# Mutating a nanobody against a DUF4298 protein

The starting design is a 119-residue nanobody that sits against a mostly helical surface of its target, a DUF4298 domain-containing protein from Chloroflexota.

Target sequence: MTTMAVYEALKNAFANEEQLEQSLSKLLRFKLDEHHLRLRQYESELAEFEDRYGMASDVMNEKFEAGELGDAMDFFEWSGLFVLSQYLRRKIERLEKGQ

Starting nanobody: QVQLVESGGGLVQAGGSLRLSCAASGSISSILSEGWYRQAPGKQRELVATINKNGRTAYADSVKGRFTISRDNAKNTVYLQMNSLKPEDTAVYYCRHIEVEDYNPYDYWGQGTQVTVSS

Residues are numbered sequentially along each chain, without an antibody numbering scheme. The nanobody's CDR2 and framework Leu47 cover a patch around target Met73 and Phe76, with Lys53, Asn54 and Arg56 adding polar contacts. Leu32 in CDR1 rests on target Val83 and Leu84, while CDR3 runs along the target from Leu84 to Arg94.

Every structure and outcome here is computed, and none has been confirmed by experiment. Each mutant is made from, and compared with, the best design so far, called the template.

## 1. What does Ala58→Ile do in CDR2?

Result: The mutant ranks lower. Ala58 rests its methyl group on target Met73 and Phe76, whereas the isoleucine version cannot be placed on the target with confidence. Although isoleucine is also hydrophobic, its branched side chain may need more room than this spot offers.

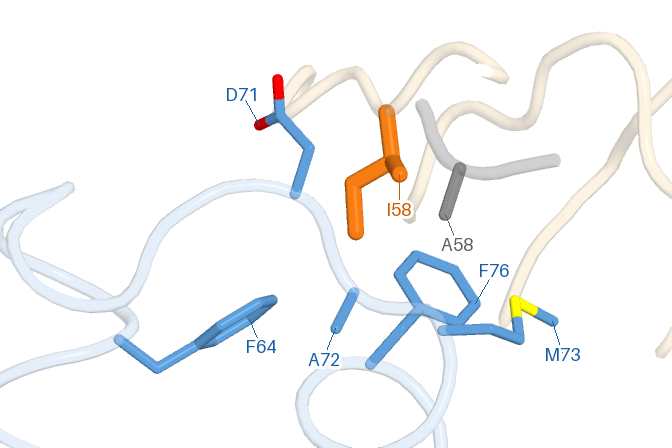
Ala58→Ile beside target Met73 and Phe76, with the old side chain gray, the new one orange and target residues blue. Dashes in these pictures mark polar contacts in a single prediction; the discussion ignores those that don't recur across predictions.

## 2. How does Val100→Met in CDR3 fare?

Result: It is a poorer predicted binder. Val100 lies against the ring of target Tyr87. Methionine is longer and more flexible, but the mutant has no reliable binding arrangement, so contacts cannot explain the loss.

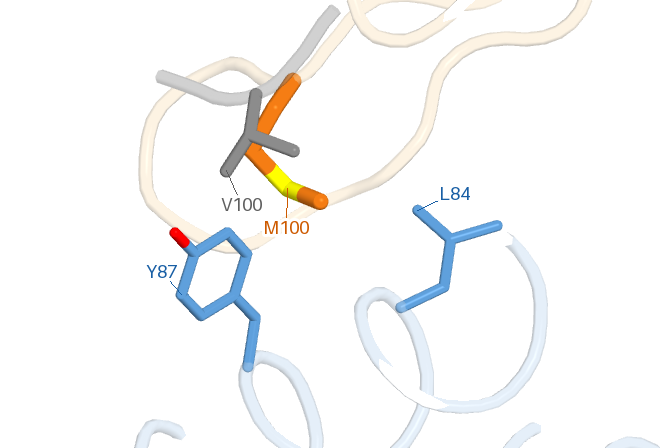
Val100→Met near target Leu84 and Tyr87.

## 3. What follows from Arg56→Tyr in CDR2?

Result: A predicted loss. Arg56 forms a salt bridge with target Asp71, hydrogen-bonds to the backbone of target Phe64 and Gly70, and lies against target Phe64 and Phe76. With tyrosine, the binding mode becomes uncertain. An aromatic ring probably cannot replace arginine's charge and spread of hydrogen-bond donors.

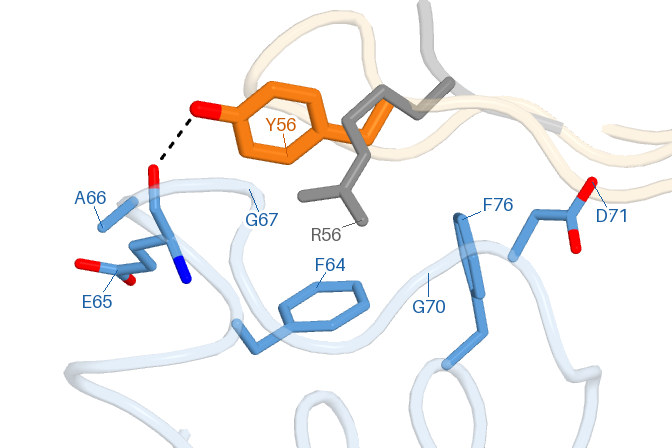
Arg56→Tyr among target Phe64, Gly70, Asp71 and Phe76.

## 4. What is the effect of Ala58→Asp in CDR2?

Result: The mutant ranks far lower. Alanine's contact with target Met73 and Phe76 gives way to a complex with no dependable placement. Aspartate probably adds unwanted bulk and pays for burying a charge against nonpolar side chains, near the target's acidic Asp71.

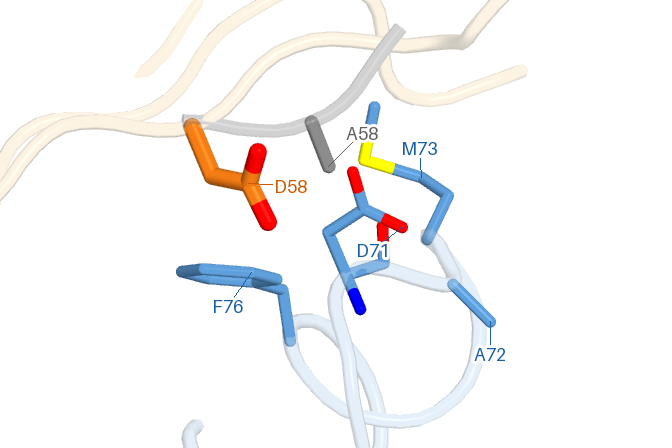
Ala58→Asp near target Asp71, Met73 and Phe76.

## 5. How do Ala58→Asn and Tyr103→Ile fare together?

Result: The pair is predicted to impair binding. In the template, CDR2's Ala58 meets target Met73 and Phe76, while CDR3's Tyr103 spans target Tyr87, Arg90, Lys91 and Arg94, hydrogen-bonding to the last. The mutant's placement is unresolved. Crowding at position 58 would fit the earlier mutants, but either mutation could be responsible.

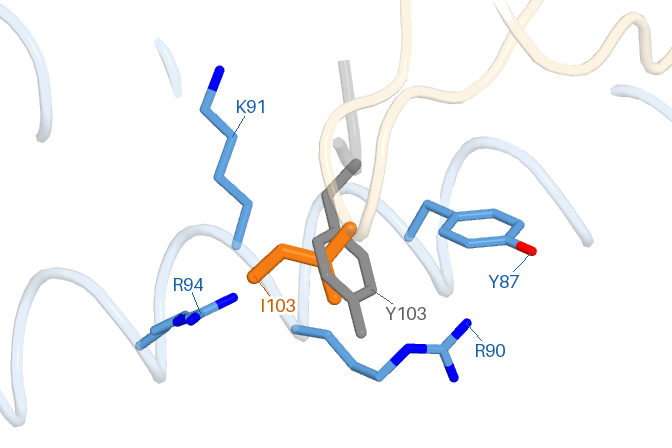
Tyr103→Ile beside target Tyr87, Arg90, Lys91 and Arg94.

## 6. What does Leu32→His do in CDR1?

Result: This is a large predicted gain, and the mutant becomes the template. Leucine makes only nonpolar contact, with target Val83 and Leu84. Histidine keeps Val83 and also rests against and hydrogen-bonds to target Ser79, so its polar ring seems suited to a spot where a hydroxyl borders a hydrophobic surface.

CDR3 may contribute too, as Ile98, Val100 and Pro105 gain contact with target Leu84, Val83 and Tyr87, respectively. The gain comes even though Arg56 loses its bond to target Gly70 and Tyr103 leaves target Tyr87.

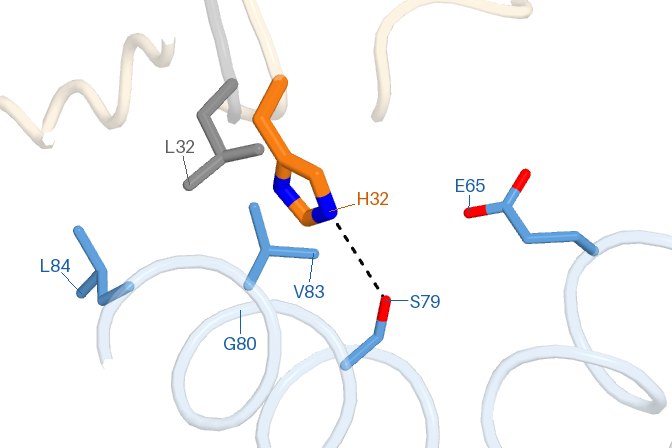
Leu32→His beside target Ser79, Val83 and Leu84.

## 7. What happens with Asp102→Val and Tyr103→Trp in CDR3?

Result: The ranking is essentially unchanged, and the template stays. Asp102 only grazes target Tyr87, while Val102 hydrogen-bonds through backbone to target Arg94. The ring at position 103 moves from target Arg90 to Arg94, apparently trading one contact for a similar one.

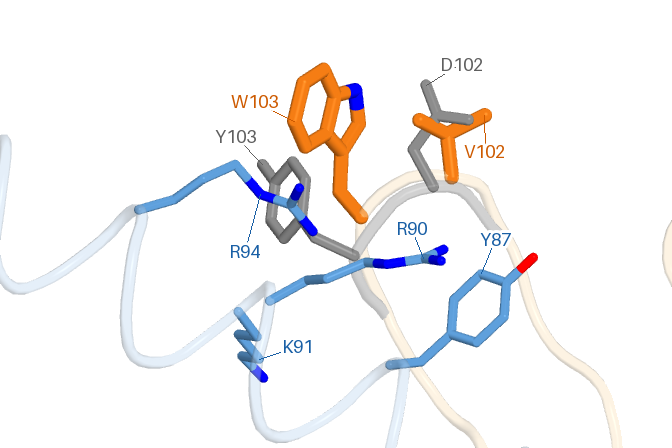
Asp102→Val and Tyr103→Trp near target Tyr87, Arg90 and Arg94.

## 8. How does Asn52→Trp in CDR2 compare?

Result: It is computed to be unfavorable. Asn52 rests on target Phe76, and tryptophan extends that contact to target Phe64 and Ser79. The broader contact does not explain the loss, though the large ring may be awkward to accommodate.

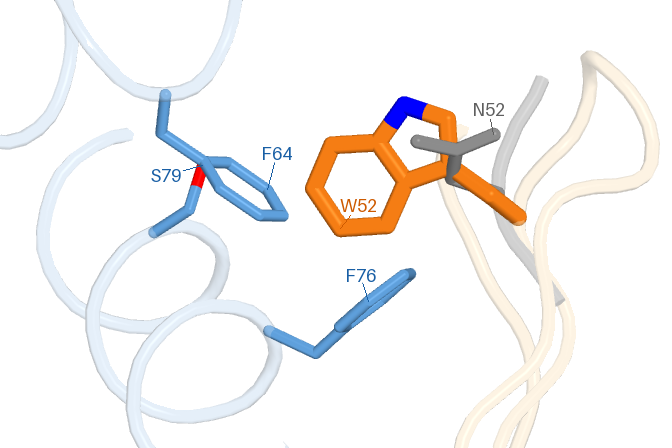
Asn52→Trp among target Phe64, Phe76 and Ser79.

## 9. What comes of pairing Asn54→Asp with Glu101→Pro?

Result: The mutant ranks lower. In CDR2, Asn54 now only brushes target Glu65, and aspartate finds no stable partner. In CDR3, position 101 stays at the fringe of target Tyr87.

Elsewhere, Tyr103 leaves target Arg90 for a backbone hydrogen bond with target Lys91. Pro105 leaves target Leu84 and, with Tyr106, meets target Arg38. Proline may reshape the loop, or aspartate may repel target Glu65, but the effects cannot be separated.

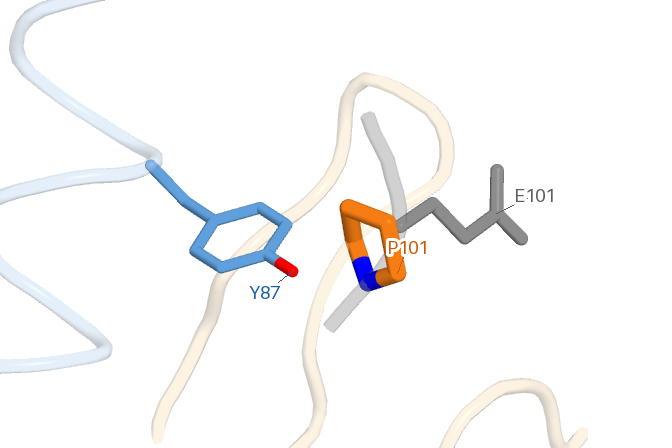
Glu101→Pro beside target Tyr87.

## 10. What does Tyr103→Phe do in CDR3?

Result: Predicted binding is about the same, so the template stays. Tyrosine lies on target Arg90, while phenylalanine lies on target Lys91 and Arg94. The hydroxyl appears dispensable, perhaps because a ring can settle against any of these long side chains.

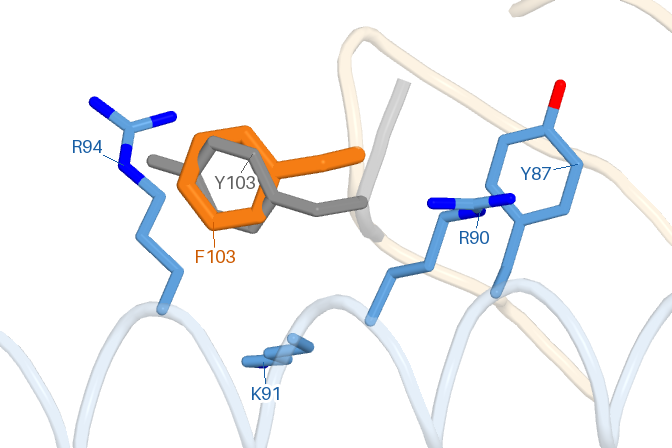
Tyr103→Phe near target Arg90, Lys91 and Arg94.

## 11. How do Thr57→Ile and Pro105→Arg fare together?

Result: They give a predicted loss. Either residue at CDR2 position 57 only skims target Asp71 and Phe76. In CDR3, Pro105 nestles against target Leu84, Tyr87 and Leu88, but arginine keeps only Tyr87.

Arg56 regains its bond to target Gly70, yet Val100, Tyr103 and Asn104 lose contacts with target Val83, Arg90 and Lys91, respectively. A long, charged residue plausibly fits this hydrophobic patch poorly, although it is not tested alone.

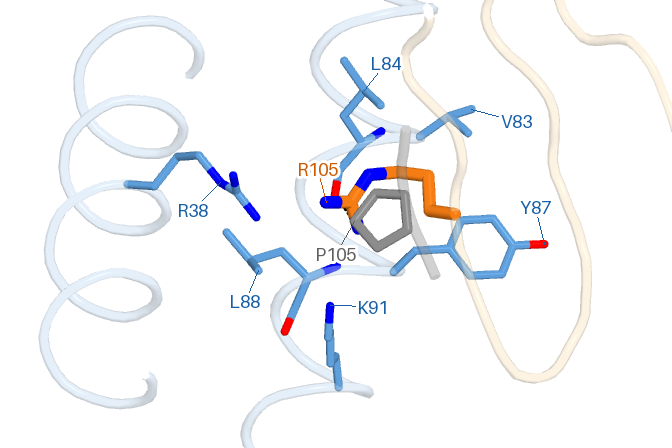
Pro105→Arg near target Leu84, Tyr87 and Leu88.

## 12. What is the effect of Tyr59→Ile with Val100→Gln?

Result: The mutant ranks about level with the template, which stays. CDR2 position 59 remains marginal to target Met73. In CDR3, Val100's packing on target Val83 and Tyr87 gives way to a backbone hydrogen bond between Gln100 and that tyrosine.

Arg56 gains contact with target Gly70 and Asp71, while Tyr103 leaves target Arg90 and Pro105 leaves target Leu84 and Tyr87. These changes may cancel out. Valine is evidently not essential in this setting.

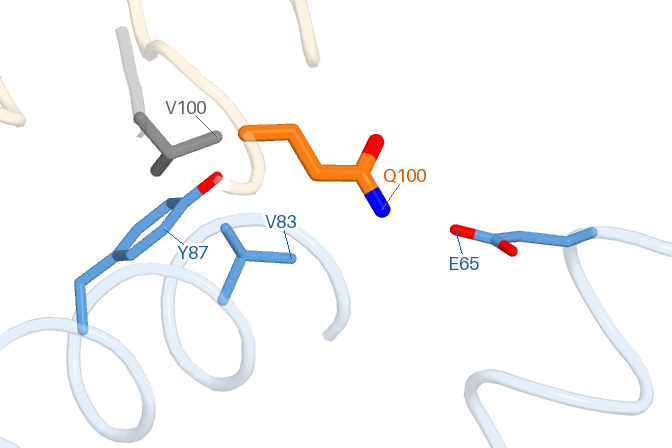
Val100→Gln near target Val83 and Tyr87.

## 13. What follows from Ala58→Leu with Asp107→Asn?

Result: This is a far poorer predicted binder, with no trustworthy placement. In the template, Ala58 in CDR2 meets target Met73 and Phe76, and Asp107 in CDR3 rests on target Leu84. Leucine fits the pattern of larger residues faring badly at position 58, though removing Asp107's charge may also matter.

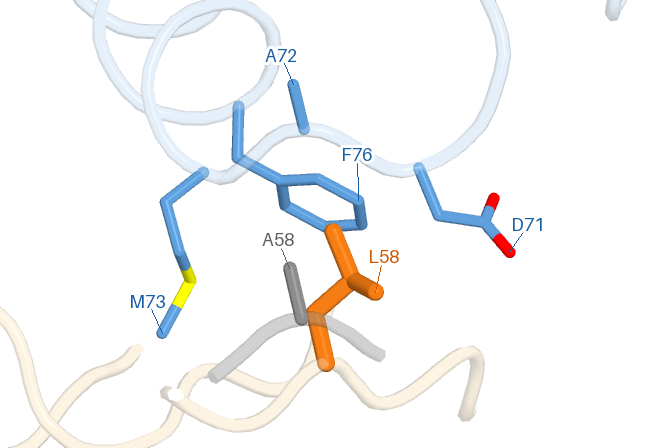
Ala58→Leu beside target Met73 and Phe76.

## 14. How do Asn52→Gly and Tyr103→Lys compare with the template?

Result: The pair is computed to be unfavorable. Glycine gives up most of Asn52's contact with target Phe76. Lys103 replaces tyrosine's packing on target Arg90 with a backbone hydrogen bond to target Lys91. Asn104 loses its own bond to that lysine, while Arg56 regains target Gly70. Thinner CDR2 packing or added positive charge beside a basic patch could each account for the loss.

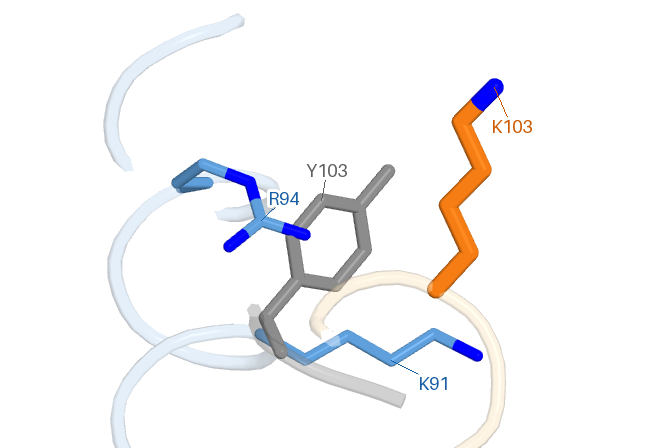
Tyr103→Lys near target Lys91 and Arg94, with the old binder overlaid on the new pose.

## 15. What do Asn54→Ala and Tyr59→Leu do in CDR2?

Result: There is no clear predicted change, and the template stays. Alanine drops Asn54's faint contact with target Glu65, and leucine, like tyrosine, hardly reaches target Met73. Both positions seem too peripheral for these mutations to matter.

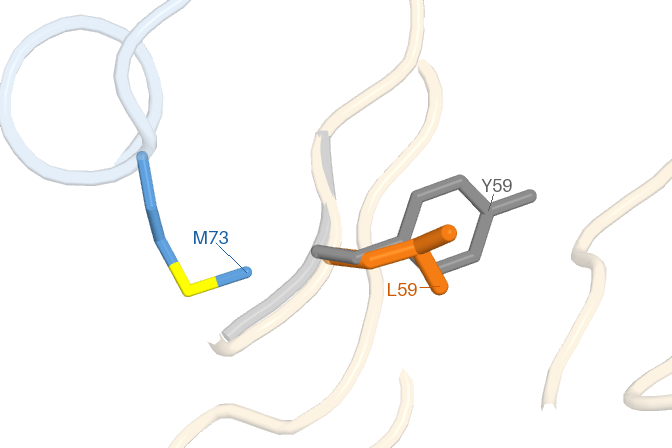
Tyr59→Leu near target Met73.

## 16. What happens with Thr57→Ile and Tyr103→Glu?

Result: The pair is predicted to improve binding, and both mutations join the template. Ile57 in CDR2, like threonine, stays at the edge of target Asp71 and Phe76. In CDR3, Glu103 exchanges packing on target Arg90 for a backbone hydrogen bond with target Arg94. Asn104 switches its bond from target Lys91 to Arg94, and Val100 leaves target Val83.

A negative charge plausibly suits this basic stretch, though no salt bridge appears here. Neither mutation is tested alone, so the credit belongs to the pair.

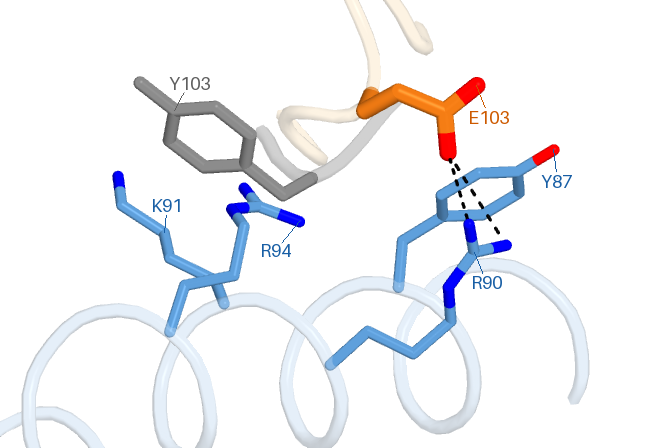
Tyr103→Glu near target Arg90, Lys91 and Arg94.

## 17. How does Pro105→Ala in CDR3 fare?

Result: It ranks about the same and is not carried forward. Alanine keeps proline's contacts with target Leu84 and Tyr87 but misses Leu88. Glu103 now lies against target Arg94 and forms a salt bridge with it, while Asn104 and Asp107 lose hydrogen bonds to target Arg94 and Tyr42, respectively. A small nonpolar side chain seems sufficient here.

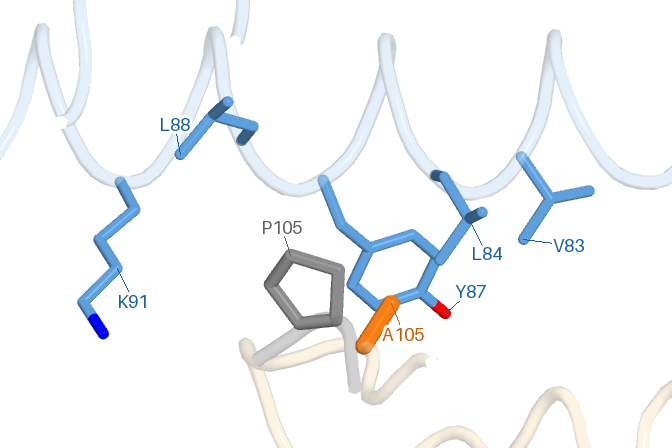
Pro105→Ala beside target Leu84, Tyr87 and Leu88.

## 18. What do Asn104→Asp and Pro105→Ala do together in CDR3?

Result: Predicted binding holds steady, and the template stays. Asp104 replaces asparagine's hydrogen bond to target Arg94 with salt bridges to target Lys91 and Arg94, and Glu103 also pairs with that arginine. Ala105 again misses target Leu88, and Asp107 loses its bond to target Tyr42. The added charge brings no evident benefit, perhaps because water competes for these partners.

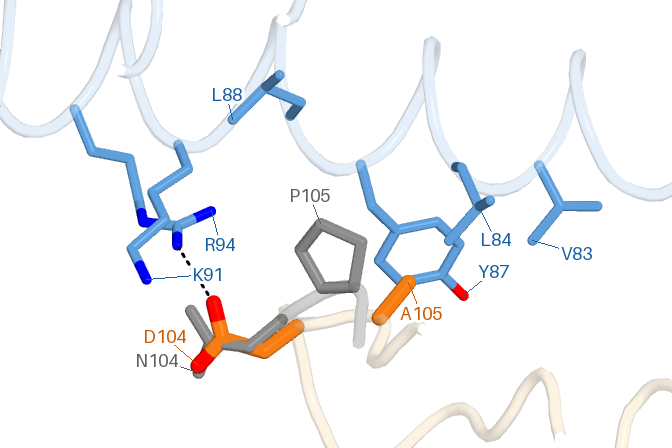
Asn104→Asp and Pro105→Ala near target Leu84, Tyr87, Lys91 and Arg94.

## The best design and what the target favors

The best design is mutant 16, which carries Leu32→His, Thr57→Ile and Tyr103→Glu. It ranks far higher than the start, and its interface is predicted with confidence.

Its sequence: QVQLVESGGGLVQAGGSLRLSCAASGSISSIHSEGWYRQAPGKQRELVATINKNGRIAYADSVKGRFTISRDNAKNTVYLQMNSLKPEDTAVYYCRHIEVEDENPYDYWGQGTQVTVSS

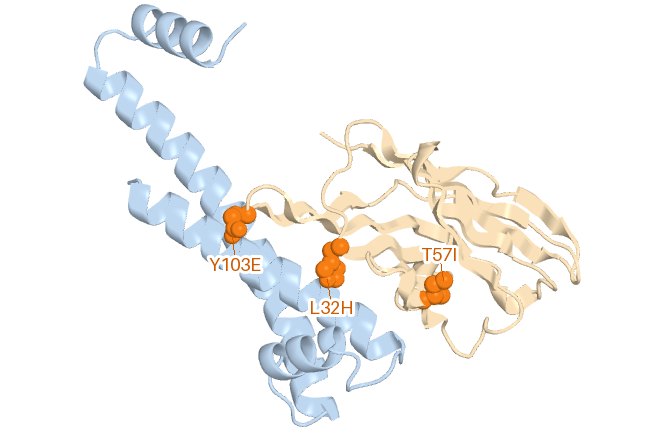
The whole final complex, with the target pale blue, the binder pale orange and side chains that differ from the start as orange spheres.

The predictions favor close coverage of target Met73 and Phe76 by the nanobody's Leu47, Thr50, Asn52 and Ala58. Position 58 is best kept small, since every mutant that enlarges it ranks lower. Arg56 supplies charge for target Asp71 and a hydrogen bond to the backbone of target Phe64. Histidine at position 32, beside target Ser79 and Val83, gives the clearest predicted gain.

In CDR3, the favored design lays the nonpolar Ile98, Val100 and Pro105 along target Leu84, Tyr87 and Leu88, with alanine tolerated at 105. Glu103, favored in combination with Ile57, joins Asn104 in hydrogen bonding to target Arg94, although more negative charge adds no clear benefit.

The predictions argue against tryptophan at nanobody position 52, tyrosine at 56 and methionine at 100. Less certainly, because they appear only in pairs, they disfavor glycine at 52 and positive charge at 103 or 105.